Mutating a minibinder against a Treponema dehydratase

The target is hydroxymyristoyl-ACP dehydratase from Treponema sp.

Target sequence: MCANLHSIQNERIVSQSSDAQSKTKSVCLEVFISPESDFFDGHFPAFKLFPAVAQIYLVDRFAKKYLGLEGFAKEIKRVKFPSPVMPGATVLLSLEQDLLSGTLSFSLCDSVQKDKVYSSGTAVL

Starting binder, an 80-residue minibinder: PKLTDEFFKEVSELAEKVQNGDEEAFQKLYNILKETESDSDILLILLQIHKKTNGRVMERFGEFEYKPDPSYKEYLKEYQ

The two are predicted to dock like this:
């Protein structure tokens, strides 16, 4: 199995925090969406897009890696994909776990044009 | 479908068979996705297939992925 097959491992921590009083954990990651990623395979011969499932895959993997979650949701509320992610984009991936409500809020936005939202939603843990 | 642990186990078993060339398993997964009404449930099923196969069969399920809306044409002008 190729080590970089459907894998993005170039993330950089922008911020990470844990607040015991509010019982939240959060992390924000800068992630480069390499044009060489095979997540783009079959996602439109004339116009490559980083698919929705790839975005959720990153949320799942980084929630495990940086927040210690063992499983991902069996339900996602209010998931939205307002803008397509182009190859070569650098995104900010934000995760916030609310330990009291058992939810994980997530968003991906452009690292430069931060009002450009690629995806957002809430996973019920 | 109800997204139970047993359901995801079945999805994973079918996904592994698809990766190994089983066309009946592909048709079963395709029908599961086609009959799923919730976009978030479709996404979670696709995620399970991706995780089990390390992404190798995802191109076969492309019609269930998010399709770009009309705004993607503006990105074409910038991304050539």
């Amino acid at each position: 199995m190729c080590a970089n097959l459907h894998s993005i491992q170039n993330e950089r921590i922008v911020s990470q925090s844990s607040d015991a009083q509010s019982k939240t954990k959060s992390v924000c990651l800068e992630v480069f969406i390499s044009p060489e990623s095979d997540f783009f395979d079959g996602h439109f011969p004339a116009f490559k897009l980083f698919p929705a499932v790839a975005q959720i895959y990153l949320v799942d993997r980084f929630a495990k890696k940086y927040l210690g979650l063992e499983g991902f949701a069996k339900e996602i509320k209010r998931v939205k994909f307002p803008s397509p992610v182009m190859p070569g984009a650098t995104v900010l991936l934000s995760l916030e776990q609310d330990l009291l409500s058992g939810t994980l809020s997530f968003s991906l936005c452009d690292s430069v044009q931060k009002d450009k939202v690629y995806s957002s939603g809430t996973a019920v843990l | 479908p109800k997204l139970t642990d047993e359901f995801f186990k079945e999805v994973s078993e079918l996904a592994e068979k698809v990766q190994n060339g089983d066309e009946e398993a592909f048709q079963k997964l395709y029908n599961i996705l086609k009959e799923t009404e919730s976009d978030s449930d479709i996404l979670l099923i696709l995620l399970q297939i991706h995780k089990k196969t390390n992404g190798r069969v995802m191109e076969r399920f492309g019609e269930f992925e998010y399709k770009p809306d009309p705004s993607y044409k503006e990105y074409l002008k910038e991304y050539q």

All structures and binding effects described here came from computational prediction, not from laboratory measurement.

In the first trial, L44I was computed against the starting design and came out negative for binding. The binder's Leu44, on helix 3, had rested against target residues Phe72, Lys74, Glu75 and Ile76, but the variant could not be placed reliably. Isoleucine is just as greasy but branches closer to the backbone, so shape probably mattered here.

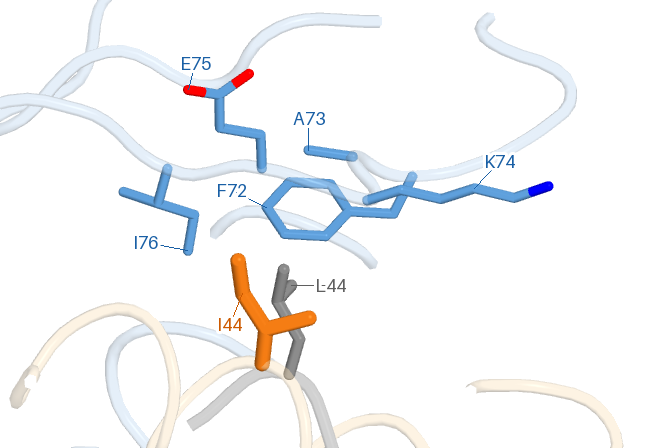
L44I beside target Phe72 and Lys74 to Ile76, with the old side chain gray, the new one orange and target residues blue. Each close-up shows one of several predicted models, with close polar atoms joined by dashes; the discussion ignores those that don't recur across predictions.

With R56K, E63L and S71N introduced together, predicted binding was far looser, and no dependable pose emerged. Of these binder positions, only Arg56 on helix 4 had held a steady contact, with target Leu5. That made it a suspect, but the three mutations could not be separated.

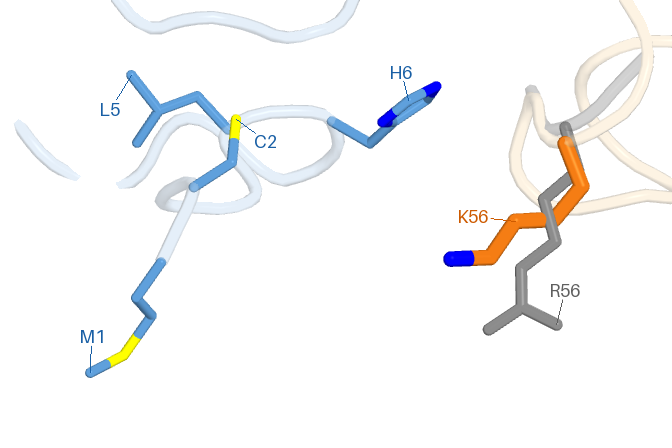
R56K near target Leu5 and His6.

The L44D variant underperformed the current lead, still the starting design, by a wide predicted margin. Its position on the target was uncertain. Aspartate likely put a short, charged group where leucine had covered the target's nonpolar Phe72 and Ile76.

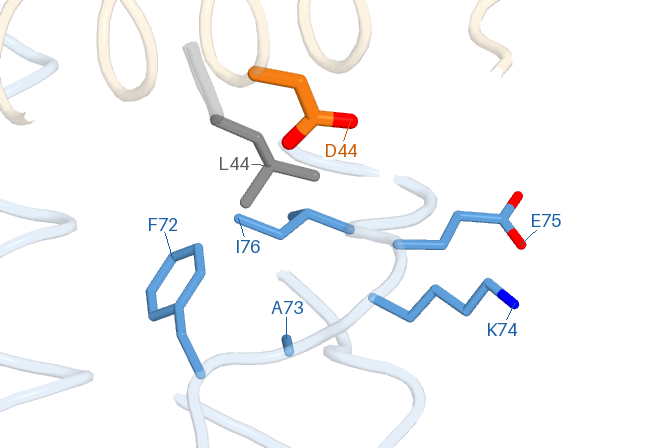
L44D with target Phe72, Glu75 and Ile76.

The Y75L substitution was about neutral for predicted affinity. On binder helix 5, Tyr75 had lain against target Phe47, Pro84 and Met86, whereas leucine only grazed the first two. Binder Asn54 also gained a backbone hydrogen bond to target His6. The ring's packing seemed dispensable.

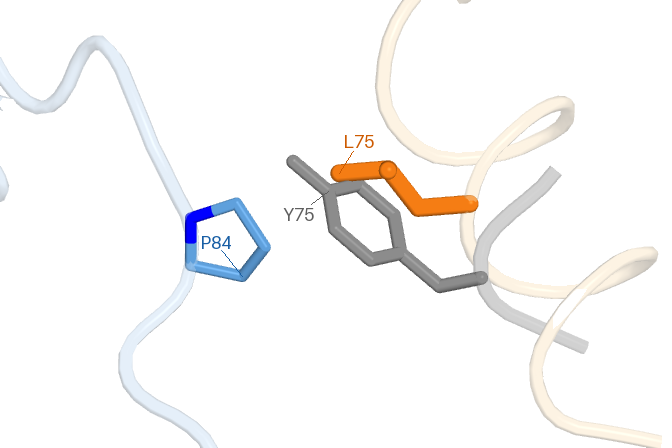
Y75L by target Pro84, with the old binder laid onto the new pose.

When L43Q went into the binder, predicted affinity fell sharply. Leu43, on helix 3, had nestled among target Ala52, Val53, Ile56 and Phe81, and the variant had no convincing pose. Those nonpolar side chains presumably offered glutamine's amide nothing to replace the water it would shed.

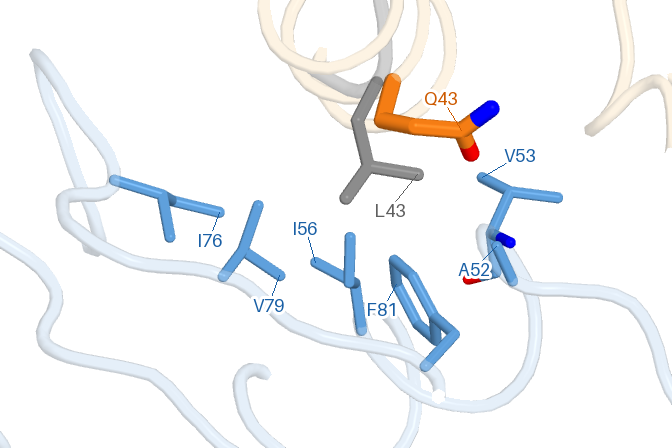
L43Q among target Ala52, Val53, Ile56 and Phe81.

Upon E59I, the complex was predicted to form much less readily, and its arrangement became uncertain. Glu59, on binder helix 4, had merely brushed target Asp41 and Gly42, so the contacts did not explain a loss this large.

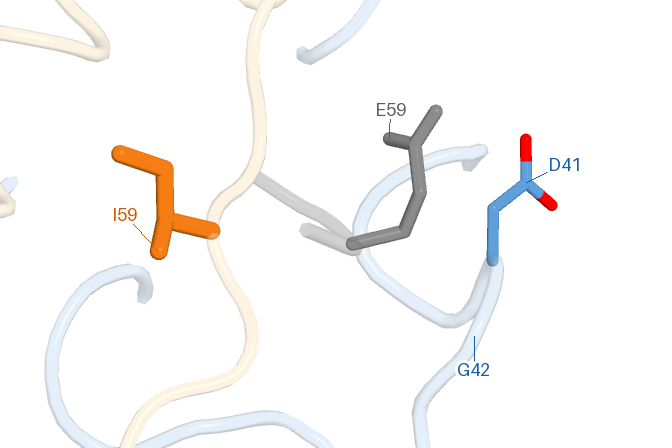
E59I near target Asp41 and Gly42, with the variant laid onto the earlier pose.

Computed against the current lead, Y75W was flat for binding. Tryptophan kept tyrosine's contact with target Pro84 but gave up Phe47 and Met86. With both a smaller and a larger side chain tolerated, binder position 75 looked permissive.

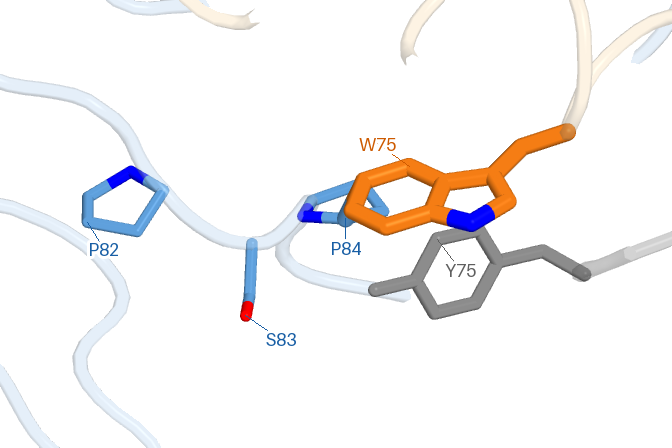
Y75W beside target Pro82 to Pro84, with the old binder laid onto the new pose.

Introducing G55E gave far looser predicted binding, with no trustworthy pose. Gly55, in the binder's loop between helices 3 and 4, had hydrogen bonded through its backbone to target His6. Glutamate may have been unable to adopt glycine's backbone shape, or may have lacked room for its side chain.

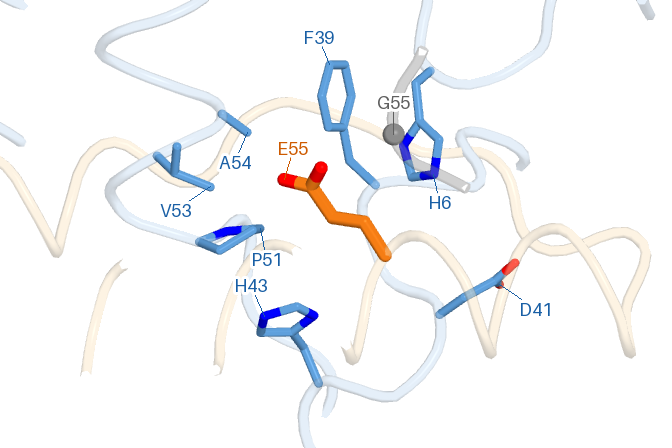
G55E near target His6, Phe39 and His43, with the variant laid onto the earlier pose.

L44S underperformed the current lead in the prediction. Serine hydrogen bonded to the backbone of target Ile76 but lost leucine's broad packing. Binder Ser40, His50 and Tyr75 also lost contact with target Ile76, His6 and Met86, respectively. The new polar bond apparently could not make up for the missing nonpolar surface.

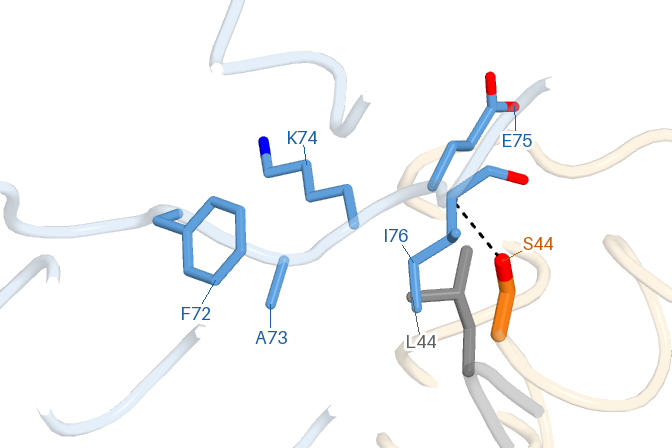
L44S alongside target Phe72 to Ile76.

Together, L43V, K51R and R56L greatly reduced predicted affinity and left the docking unresolved. At stake were the hydrophobic contacts of binder Leu43, the contact of Arg56 with target Leu5, and those of Lys51 on helix 3, which had leaned on target Tyr57 and formed a salt bridge with Asp60 despite the like charge of Lys64 nearby. Valine may have been too short, but no single mutation could be blamed.

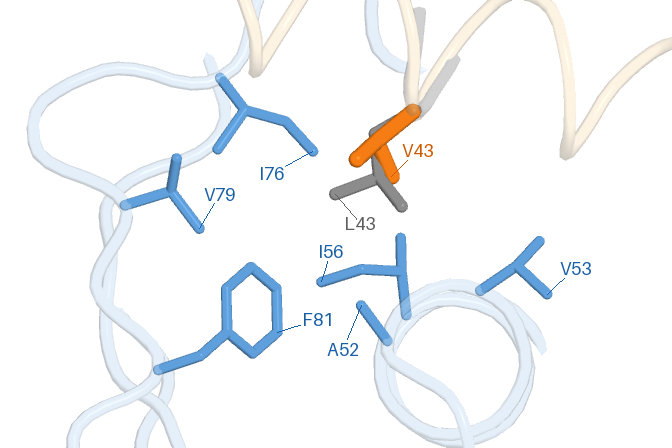
L43V facing target Ala52, Val53, Ile56 and Phe81.

With Y72E in the binder, predicted affinity held. Tyr72 on helix 5 had sat against target Pro84, while glutamate only skimmed Pro82 and Ser83. Binder Tyr75 also let go of target Met86, and Leu76 of Phe47, again suggesting that this helix contributed little in this design.

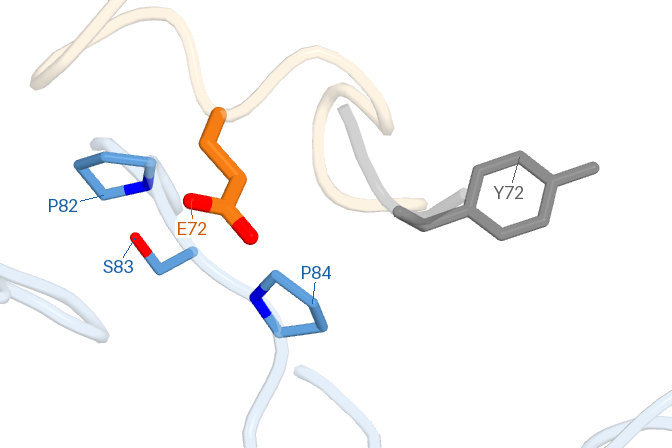
Y72E near target Pro82 to Pro84, with the old binder laid onto the new pose.

Upon H50L, the modelled complex formed more readily. His50, on binder helix 3, had touched target His6, Phe39 and Tyr57. Leucine kept the two aromatic partners and exchanged His6 for Val53, so a fully nonpolar side chain probably suited this patch better than a polar imidazole. This variant became the current lead.

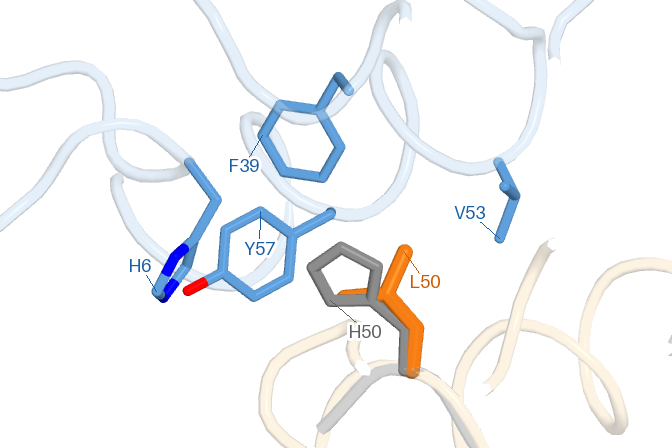
H50L with target His6, Phe39, Val53 and Tyr57.

L76I, computed on that new lead, was flat for binding. There, Leu76 on binder helix 5 had contacted target Phe47, Leu49 and Met86, while isoleucine made only glancing contact with the first two. The same swap that had hurt at position 44 was tolerated here.

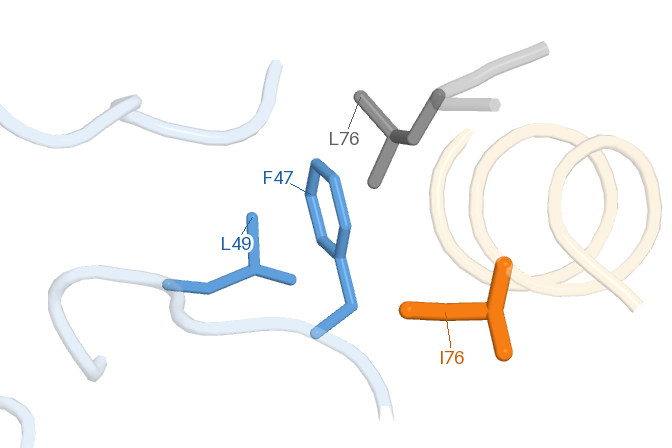
L76I by target Phe47 and Leu49, with the old binder laid onto the new pose.

Introducing L43F loosened predicted binding. Phenylalanine kept target Ala52 and Phe81 but traded Val53 and Ile56 for Val79, and the binder shifted. Binder Asp5 lost its salt bridge to target Lys74, and Leu44 came off Phe72 and Glu75. Binder Glu59 and Tyr79 reached target Gly42 and Phe47, respectively, without evidently compensating. The ring was likely too bulky to sit as leucine had.

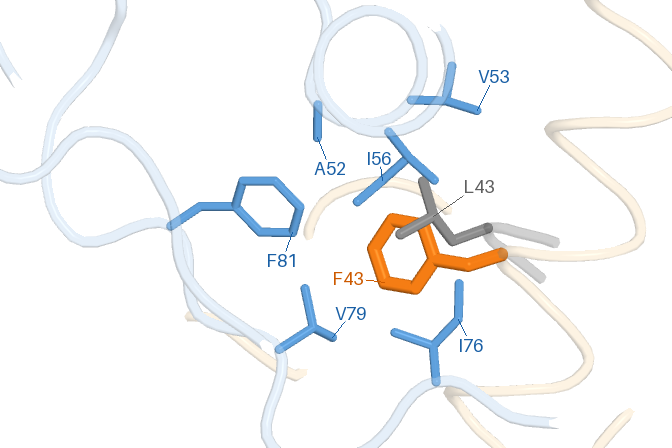
L43F among target Ala52, Val53, Ile56, Val79 and Phe81.

A variant combining D5E, L44F and P68S was predicted to underperform the current lead. Glu5 on binder helix 1 preserved the salt bridge to target Lys74, and loop position 68 had no steady contact either way. Phe44 kept target Glu75 and Ile76 but lost Phe72 and Lys74. The pose moved, with binder Tyr66 gaining target Pro45 and Tyr72 losing Pro84, among other changes. A poor fit at position 44 would agree with earlier trials, though it was not isolated.

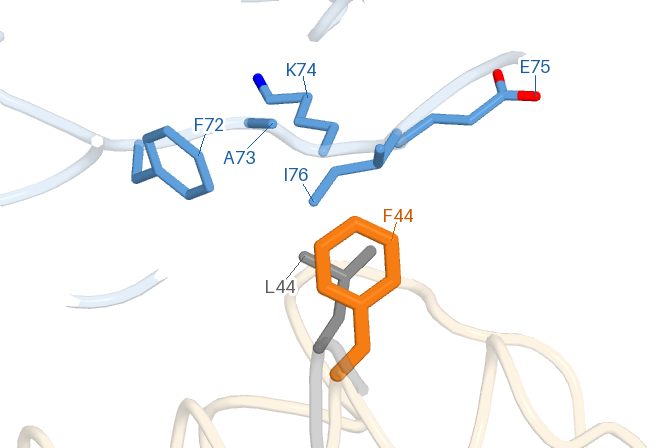
L44F against target Phe72 to Ile76.

The L43I substitution was roughly neutral for predicted affinity. Isoleucine retained target Ile56 and Phe81 while losing Ala52 and Val53. Elsewhere, binder Phe8 gained target Lys74 and Leu47 lost Ile56. An aliphatic side chain of leucine's size seemed sufficient here.

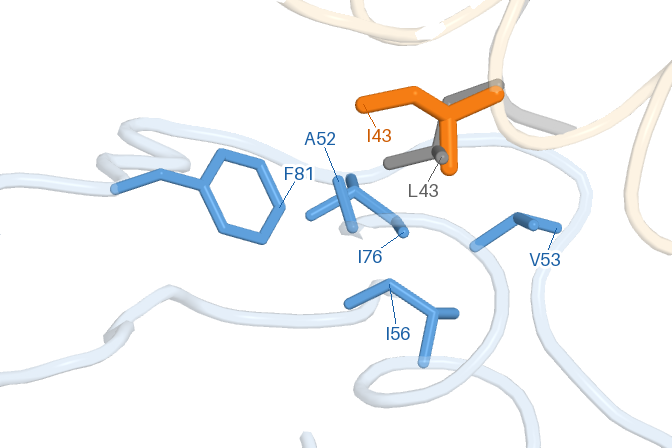
L43I with target Ala52, Val53, Ile56 and Phe81.

When E59K, D69Y and S71A went in together, predicted affinity rose. None of these binder positions had held a steady contact in the current lead. Tyr69, in the loop before helix 5, now packed against target Leu49, Pro51, Ala52, Phe81 and Pro84, and hydrogen bonded to Gln55 and the Phe50 backbone. Lys59 met target Asp41, while Ala71 made no lasting contact.

The pose shifted too, giving binder Glu65 a backbone hydrogen bond with target Ala52 and taking Leu50 off target Val53. Tyrosine's ring and hydroxyl plausibly suited a greasy site with polar partners, but the credit belonged to the set, and all three mutations were carried forward.

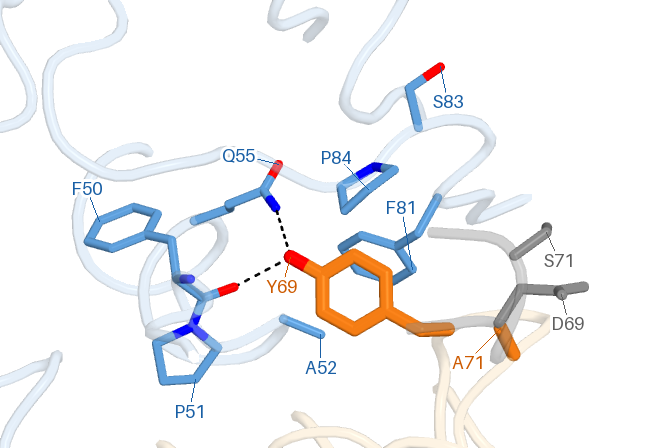
D69Y and S71A with target Phe50 to Ala52, Gln55, Phe81 and Pro84, with the old binder laid onto the new pose.

Upon E65L, the complex was predicted to form more readily, and the mutation was kept. Glu65, on binder helix 4, had hydrogen bonded to target His43 and the Ala52 backbone and lain against Pro51 and Val53. Leucine settled on Pro45 instead. Binder Arg56, Met58 and Leu47 gained target His43, Phe44 and Ile56, respectively, while Leu50 lost Phe39, Lys59 lost Asp41 and Tyr66 lost His43. Removing a charge from largely nonpolar surroundings may have allowed better packing overall.

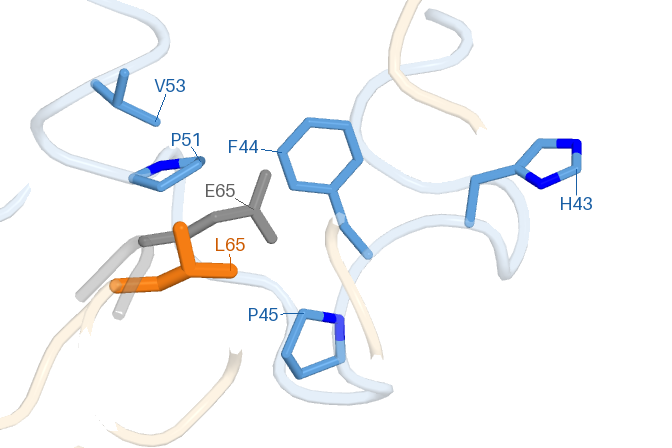
E65L near target His43 to Pro45, Pro51 and Val53.

That design was the best overall. It carried H50L, E59K, E65L, D69Y and S71A, had a confidently modelled interface, and was predicted to bind far better than the start.

Final sequence: PKLTDEFFKEVSELAEKVQNGDEEAFQKLYNILKETESDSDILLILLQILKKTNGRVMKRFGEFLYKPYPAYKEYLKEYQ

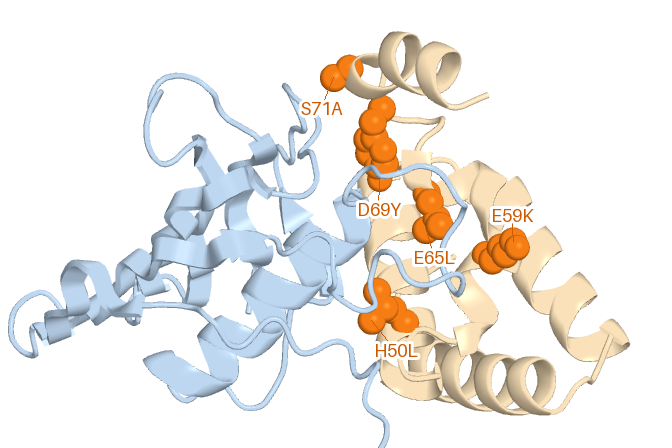
The final complex, with the target pale blue, the binder pale orange and side chains that differ from the start as orange spheres.

For this target, the predictions favored a hydrophobic face on binder helix 3. Position 43 suited leucine or isoleucine against target Ile56 and Phe81, while position 44 preferred leucine over every alternative tried against Phe72 and Ile76. Leucine was also favored at 50, beside target Tyr57, and at 65, beside Pro45. Binder Leu46 and Leu47 completed the helix 3 face, and salt bridges joined binder Asp5 and Lys51 to target Lys74 and Asp60, though none of these was tested alone.

The favored designs also put a tyrosine against target Leu49 and Pro84, hydrogen bonding to Gln55 and the Phe50 backbone. In the final model, binder Tyr72 had taken over that role, while Tyr69 stayed on target Ala52 and Phe81, so the earlier tolerance at position 72 may no longer apply. Positions 75 and 76 were forgiving when tested. The predictions argued for keeping the binder's Gly55, and for avoiding polar or aromatic side chains at 43, polar ones at 44, and isoleucine at 44 or 59.